The target is a bacterial ACT domain-containing protein. Its binding site spans several strands and neighbouring loops, where hydrophobic side chains lie among polar and charged ones. The binder is a nanobody, numbered sequentially along its chain rather than by an antibody scheme. Every structure and every effect on binding described here comes from computation, not experiment.

Target sequence: MSNVRQISVFVDNKPNQLAGVMKMIKECKINVRALSLADTSDFGIVRMIVNDTDKAVEKLKAASYAVTVTEVVAISIPDTPGQLSRVLDILGNRNVNLEYLYTFLGKSDRSVSFVIRVDDIENASVALNDGGIIQLTENDIAEM

Starting nanobody: EVQLVESGGGLVQAGGSLRLSCVASGINVRDHIVAWYRQPPGNERDWVATIIEDLRVYADSVKGRFTVSRDNAKNTLYLQMNSLEPEDTATYYCWDNTRKIWGQGTLVTVSS

Backbone model:
Amino acid sequence: MSNVRQISVFVDNKPNQLAGVMKMIKECKINVRALSLADTSDFGIVRMIVNDTDKAVEKLKAASYAVTVTEVVAISIPDTPGQLSRVLDILGNRNVNLEYLYTFLGKSDRSVSFVIRVDDIENASVALNDGGIIQLTENDIAEM
Amino acid sequence: EVQLVESGGGLVQAGGSLRLSCVASGINVRDHIVAWYRQPPGNERDWVATIIEDLRVYADSVKGRFTVSRDNAKNTLYLQMNSLEPEDTATYYCWDNTRKIWGQGTLVTVSS
């Protein structure tokens, strides 16, 4: 299984809270590989993929952030038209519901990488593999 | 289709307790960011509590009195409200932040 761990951090409705989280991650020499904010006017959830999940969780909890870990799938696809649509078709044909997705921060000349959250990780992983979609491991993400 | 249905509201005396339920269909509450909000009469909607995986986070005004929980087998979110005060009178809403879907609400009236 090539399941990837996403960190979710609850932040208050104060506008400087994301900057505080990012500053601490930087000071701990942890690299953020993907980042997304799931927001309301009342609170935010910072979602991130990092190069060292265990260290990030430890440091965030020590700083009294409300933190949890979620299993997600990370994929790499060619940066050409229709490739993301093809991924969605592969998942849909297996009745895998995609809950959300976001992109990795790094760049490649020929590919783009995504974090995807699905309702059925094992079925999604099988479907993506059968469809020839490259799935990233935590080791792949750490060495980016 | 995605639906959230709240229940359990009613009239309760100050100091009393009430348990609200939010039954979800079309989503798996285990995998979503779900929250309780409340709208006091004539006022804006206020955030009450959020549940994310194993995290439960509360607004300061309800800490120590309210507890959010869920039952994944029943696909149901709960709000246990203790030590109720007249200021807790509101329509209570379940919110799924992942799909941006509100329930229809359940009215809680706390009498002095």

All mutations are in the binder. Each variant is made from, and compared with, the incumbent, meaning the best design so far.

Q: In the binder, CDR1 Asp31 forms a salt bridge with target Arg117, CDR2 Val57 touches target Phe10, and CDR3 Asn97 rests against target Thr40. Does combining D31N, V57L and N97K help or hurt?

A: It hurts predicted binding greatly. No reliable bound arrangement emerges, so the loss cannot be traced to a particular contact or mutation.

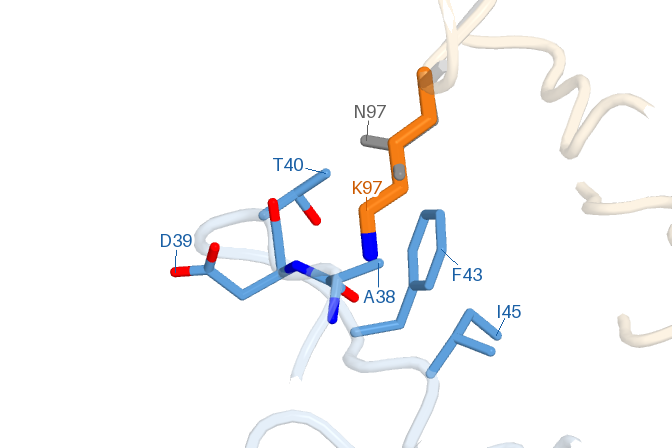
N97K is overlaid on the earlier pose near target Thr40 and Phe43, with the old side chain gray, the new one orange and target residues blue. In every panel, a dashed line is a polar contact in that particular model; only those that persist from model to model count as bonds in the text.

Q: Thr50 in CDR2 lies against target Phe43. Is it true that T50Y would leave binding unaffected?

A: No, binding is predicted to drop sharply, and the nanobody cannot be placed with confidence. A tyrosine ring is probably too bulky for the space that threonine occupies.

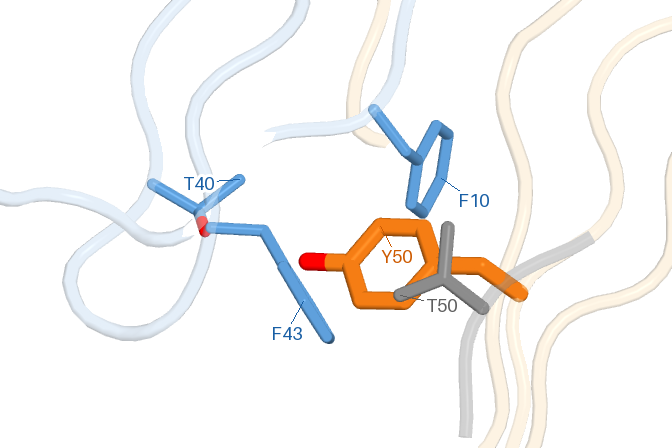
T50Y is shown with target Phe10, Thr40 and Phe43.

Q: Asn97 in CDR3 contacts only Thr40 on the target. Does N97F strengthen binding?

A: Yes, predicted binding becomes much stronger, and this variant is the new incumbent. Phe97 nestles against target Ala38, Asp39, Thr40, Phe43 and Ile45, while binder Trp95 gains contact with target Thr40 and Phe43. Binder Ile33 loses touch with target Phe43, and binder Lys100 gives up a hydrogen bond to the target's Asp39 backbone. The ring appears to repay these losses by covering a hydrophobic patch that the small, polar asparagine leaves unused.

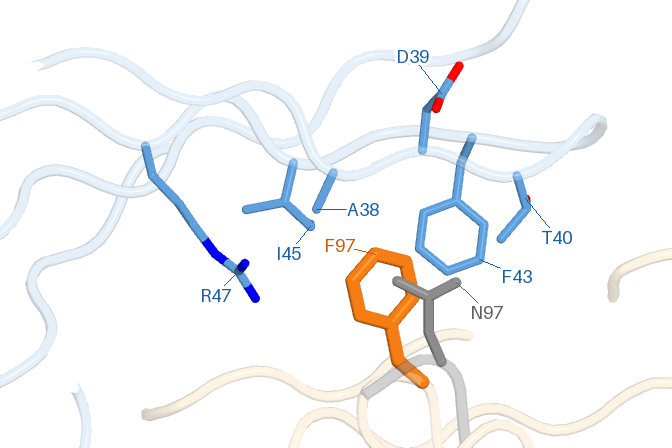
N97F is shown with target Ala38, Asp39, Thr40, Phe43 and Ile45.

Q: Glu53 in CDR2 touches target Thr68 and Thr70, hydrogen-bonds to the latter and forms a salt bridge with target Arg117. Does E53D help or hurt?

A: It hurts predicted binding. Asp53 keeps the Thr68 contact and the hydrogen bond, but loses the salt bridge and the packing against Thr70. Aspartate has the same charge and is one methylene shorter, so reach is the likely problem.

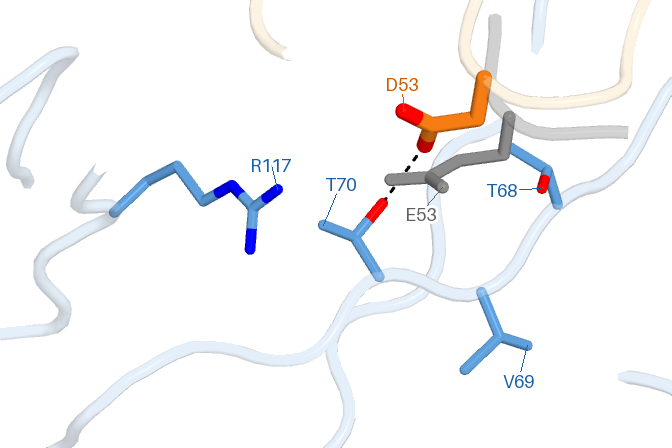
E53D is shown with target Thr68, Thr70 and Arg117.

Q: Binder Asp31 pairs with target Arg117 and touches target Asp119, binder Val57 meets target Phe10, and binder Phe97 covers the patch around target Phe43. Is it true that D31N, V57I and F97I together would leave binding unaffected?

A: No, binding is expected to drop. Asn31 hydrogen-bonds to Arg117 and touches target Glu99, and Ile57 still meets Phe10. Ile97 no longer reaches target Ile45, and binder Trp95 parts from Phe43. Poorer coverage of the patch is a plausible cause, though the mutations are not tested separately.

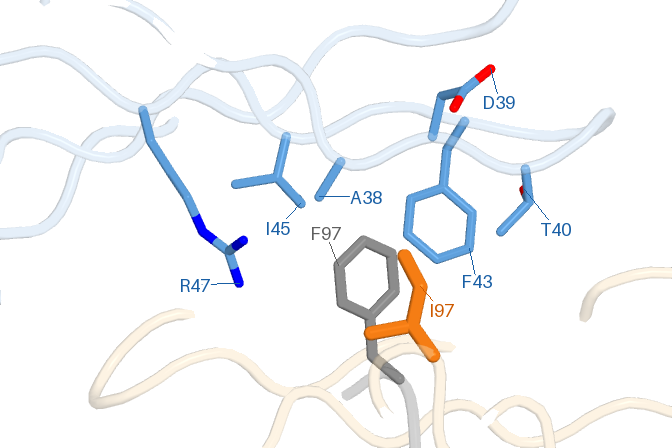
F97I is shown with target Ala38, Thr40, Phe43 and Ile45.

Q: Thr98 in CDR3 sits against target Glu99. Does T98N strengthen binding?

A: No, predicted binding stays about the same, and the incumbent is kept. Asn98 only grazes Glu99, which suggests that this contact contributes little.

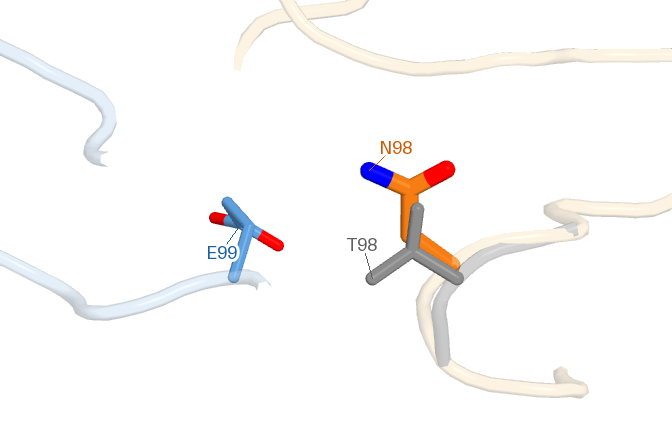
T98N is shown with target Glu99.

Q: Binder Asp31 and Glu53 both form salt bridges with target Arg117, and binder Val57 touches target Phe10. Does combining D31N, E53D and V57F help or hurt?

A: It hurts badly in the prediction, which yields no dependable complex. E53D is already unfavorable alone, and a bulky ring at 57 may add crowding, but there are no contacts to confirm this.

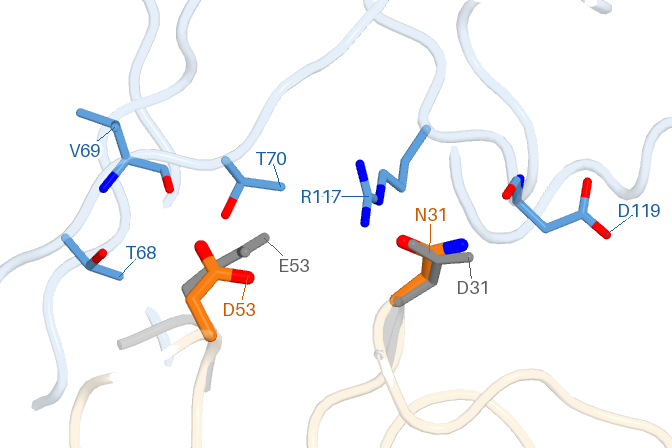
E53D and D31N are overlaid on the earlier pose near target Thr70, Arg117 and Asp119.

Q: Arg30 in CDR1 brushes target Asp119. In CDR2, Leu55 lies along target Ala66, Val67 and Thr68, and Val57 meets target Phe10. Is it true that R30Y, L55E and V57A together would leave binding unaffected?

A: No, computed binding falls steeply, and the nanobody's position becomes uncertain. Putting a charge at 55 and trimming 57 could both erode hydrophobic packing, although an effect of R30Y cannot be excluded.

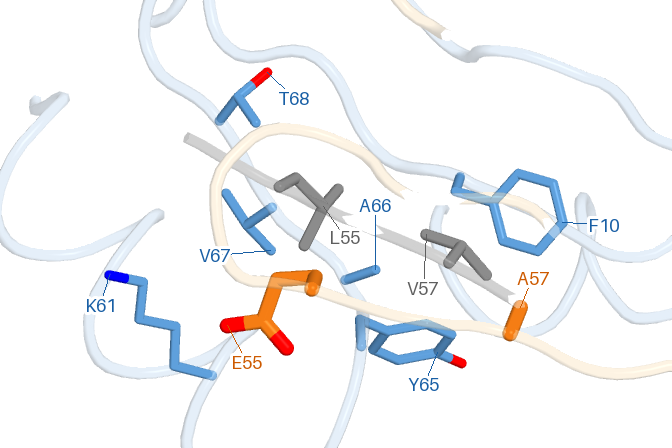
L55E and V57A are shown with target Phe10, Ala66, Val67 and Thr68.

Q: Lys100 in CDR3 has no lasting contact with the target in the incumbent. Does K100R strengthen binding?

A: No, modelled binding is about the same, so the mutation is not adopted. Arg100 does form a hydrogen bond to the backbone of target Asp39. Such a bond may gain little if it merely replaces bonds to water.

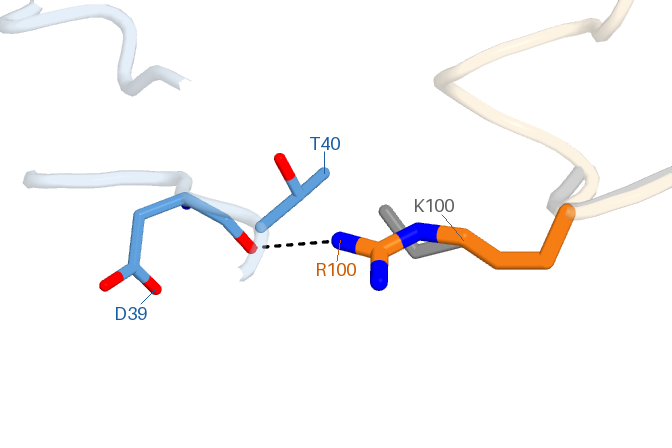
K100R is shown with target Asp39 and Thr40.

Q: Binder Asp31 pairs with target Arg117, CDR2 Asp54 hydrogen-bonds to target Thr68, and binder Phe97 covers target Phe43 and its neighbours. Does combining D31R, D54L and F97L help or hurt?

A: It hurts predicted binding severely. Arg31 touches target Asp119 and bonds to its backbone, but brings a positive charge close to Arg117. Leu54 cannot make the side-chain hydrogen bond, and Leu97 only skims the patch. Binder Glu53 also loses its bond to target Thr70, and binder Trp95 its contact with Phe43. Repulsion, lost bonds and looser packing may all contribute.

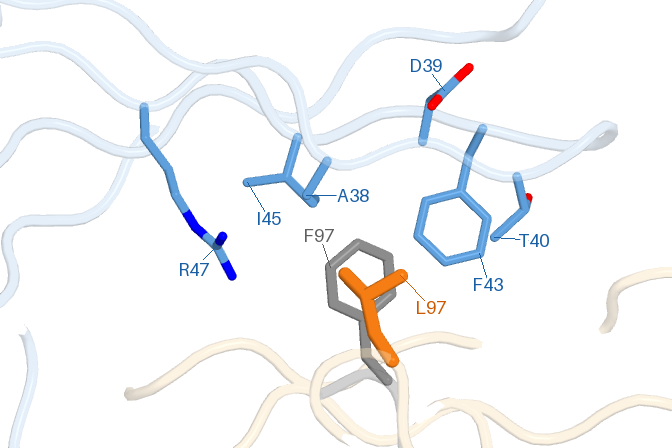
F97L is shown with target Ala38, Thr40, Phe43 and Ile45.

Q: Binder Arg30 lightly touches target Asp119, binder Asp31 pairs with target Arg117, and binder Leu55 rests on target Ala66 through Thr68. Is it true that R30K, D31S and L55Q together would leave binding unaffected?

A: No, a large drop is predicted, with no trustworthy bound structure. As with L55E, a polar side chain replaces the leucine, making position 55 a suspect, but both variants carry other mutations too.

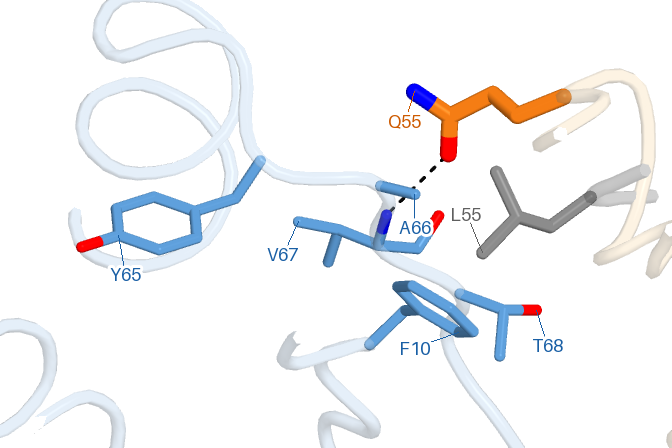
L55Q is shown with target Ala66, Val67 and Thr68.

Q: Val34 in CDR1 makes no consistent contact with the target. Does V34L strengthen binding?

A: No, computed binding hardly changes, and the incumbent stays. Leu34 does not engage the target either, which probably explains the indifference.

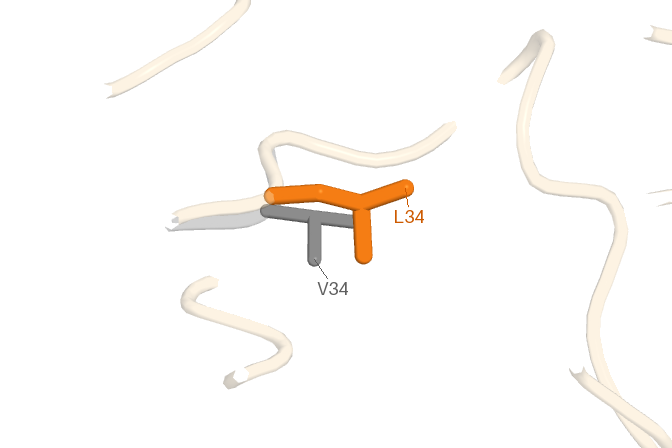
V34L is shown, with no target residue close enough to be drawn.

Q: In CDR2, Ile52 contacts target Ile45 and Thr68, and Asp54 hydrogen-bonds to that threonine. In CDR3, binder Arg99 forms a salt bridge with target Glu99. Does combining I52L, D54S and R99V help or hurt?

A: It hurts modelled binding greatly. Leu52 keeps Thr68 but loses Ile45, Ser54 only brushes target Val67 and Thr68, and Val99 scarcely reaches Glu99. Binder Leu55 gains contact with target Phe10, while binder Glu53 loses its hydrogen bond to target Thr70. CDR2 seems to fit less well, though the lost salt bridge may also matter.

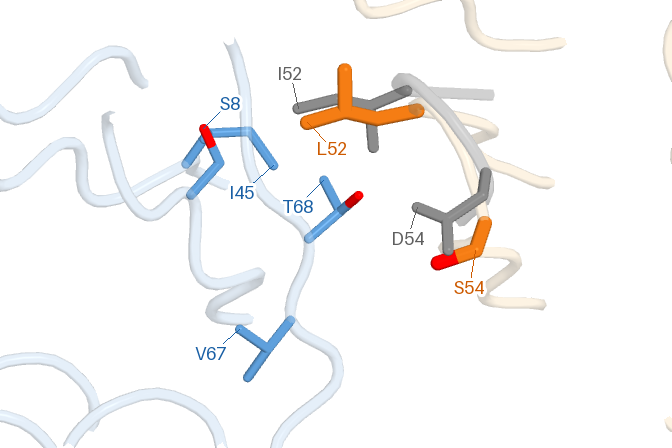
I52L and D54S are shown with target Ile45, Val67 and Thr68.

Q: Binder Glu53 engages target Thr70 and Arg117, binder Leu55 lies along target Ala66 through Thr68, and binder Phe97 sits on the patch around target Phe43. Is it true that E53D, L55R and F97Y together would leave binding unaffected?

A: No, binding is expected to fall sharply, and no convincing complex is found. Besides shortening the acid at 53, this variant brings a charge and a hydroxyl into positions used for nonpolar packing. Either could be costly, but their shares are unknown.

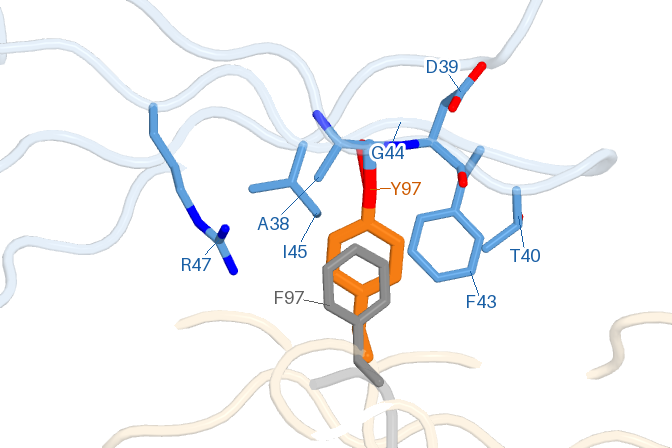
F97Y is shown with target Ala38, Thr40, Phe43 and Ile45.

Q: In CDR1, Asp31 pairs with target Arg117 and touches target Asp119, while Ile33 contacts target Ile45. In CDR3, Thr98 meets target Glu99. Does combining D31L, I33V and T98N strengthen binding?

A: Yes, it strengthens predicted binding, and all three mutations pass into the new incumbent. Leu31 rests against Asp119 without the salt bridge, Val33 keeps Ile45, and Asn98 grazes Glu99. Binder Thr50 gains contact with target Phe10. Since T98N alone is neutral, the CDR1 pair is the likelier source. Removing a negative charge beside Asp119 may help, or the smaller valine may let the surfaces settle closer, but neither is isolated.

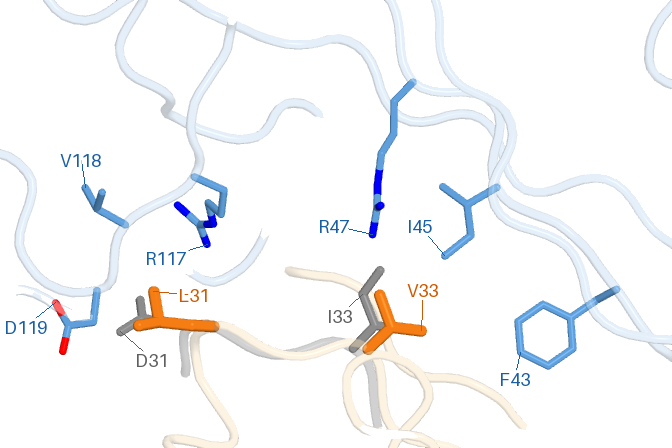
D31L and I33V are shown with target Ile45, Arg117 and Asp119.

Q: Thr50 in CDR2 now touches both Phe10 and Phe43 of the target. Does T50F help or hurt?

A: It hurts predicted binding heavily. Phe50 touches the same rings, but framework Trp47 loses target Asp42 and Phe43, and binder Ile52 loses target Phe10. Taken with T50Y, this suggests that an aromatic ring here wedges its neighbours off the target, with or without a hydroxyl.

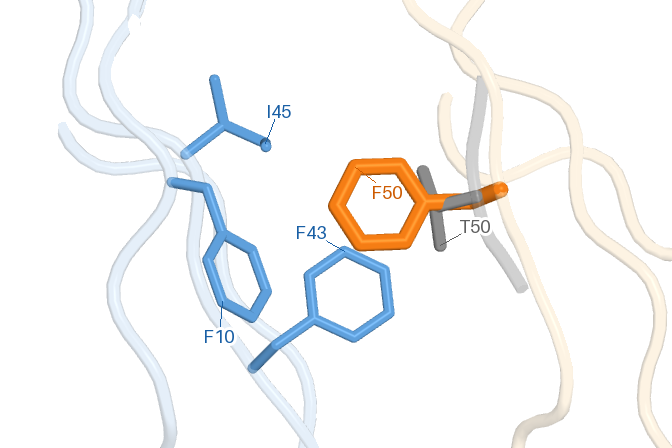
T50F is shown with target Phe10, Phe43 and Ile45.

Q: Ala35 in CDR1 has no stable target contact, binder Glu53 engages target Thr68, Thr70 and Arg117, and binder Asp54 hydrogen-bonds to target Thr68. Is it true that A35K, E53Y and D54N together would leave binding unaffected?

A: No, computed binding is far weaker, and the bound arrangement is unresolved. Losing both CDR2 acids may disrupt their polar contacts, and a long lysine may not fit at 35, but the causes cannot be separated.

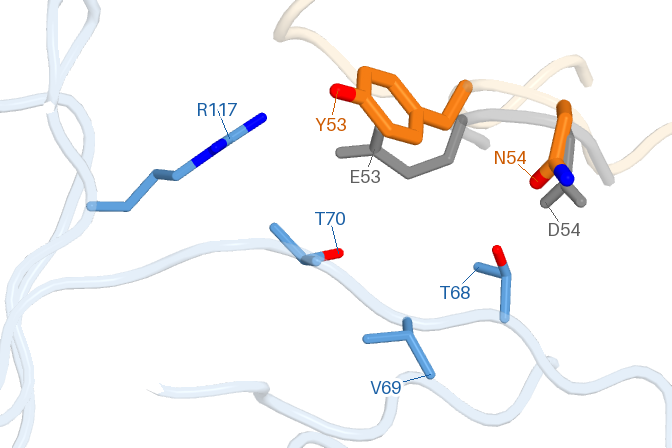
E53Y and D54N are overlaid on the earlier pose near target Thr68, Thr70 and Arg117.

The best design overall carries D31L, I33V, N97F and T98N. It is predicted to bind far better than the starting nanobody, and its interface is modelled with confidence.

Final nanobody: EVQLVESGGGLVQAGGSLRLSCVASGINVRLHVVAWYRQPPGNERDWVATIIEDLRVYADSVKGRFTVSRDNAKNTLYLQMNSLEPEDTATYYCWDFNRKIWGQGTLVTVSS

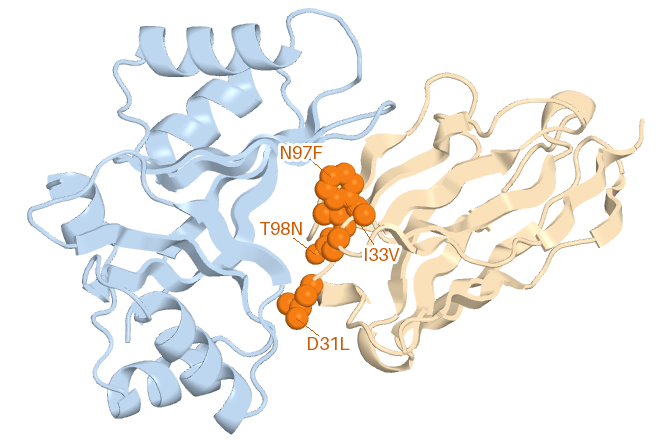
The final complex is shown with the target pale blue, the binder pale orange and the side chains that differ from the start as orange spheres.

Against this target, the predictions favor a binder that closely covers target Phe10, Phe43 and Ile45. Phenylalanine at binder position 97 is the clearest single gain, supported by Trp95, Trp47 and the aliphatic Val33, Ile52 and Val57. Binder position 50 does best with compact threonine, and leucine at 55 appears to suit target Ala66 through Thr68.

Around that core, the favored polar contacts include a glutamate at binder position 53, long enough to reach target Arg117 while bonding to target Thr70. Binder Asp54, His32 and Tyr37 hydrogen-bond to target Thr68, Glu99 and Asp42 respectively, although His32 and Tyr37 are never varied. The salt bridge from binder position 31 is dispensable, and the mild substitutions tried at 34, 98 and 100 matter little.

The predictions argue against aromatic rings at binder position 50 and a shorter acid at 53. More tentatively, because the evidence comes from combined mutations, they also disfavor polar or charged residues at 55, a positive charge at 31, and giving up Asp54 or Phe97.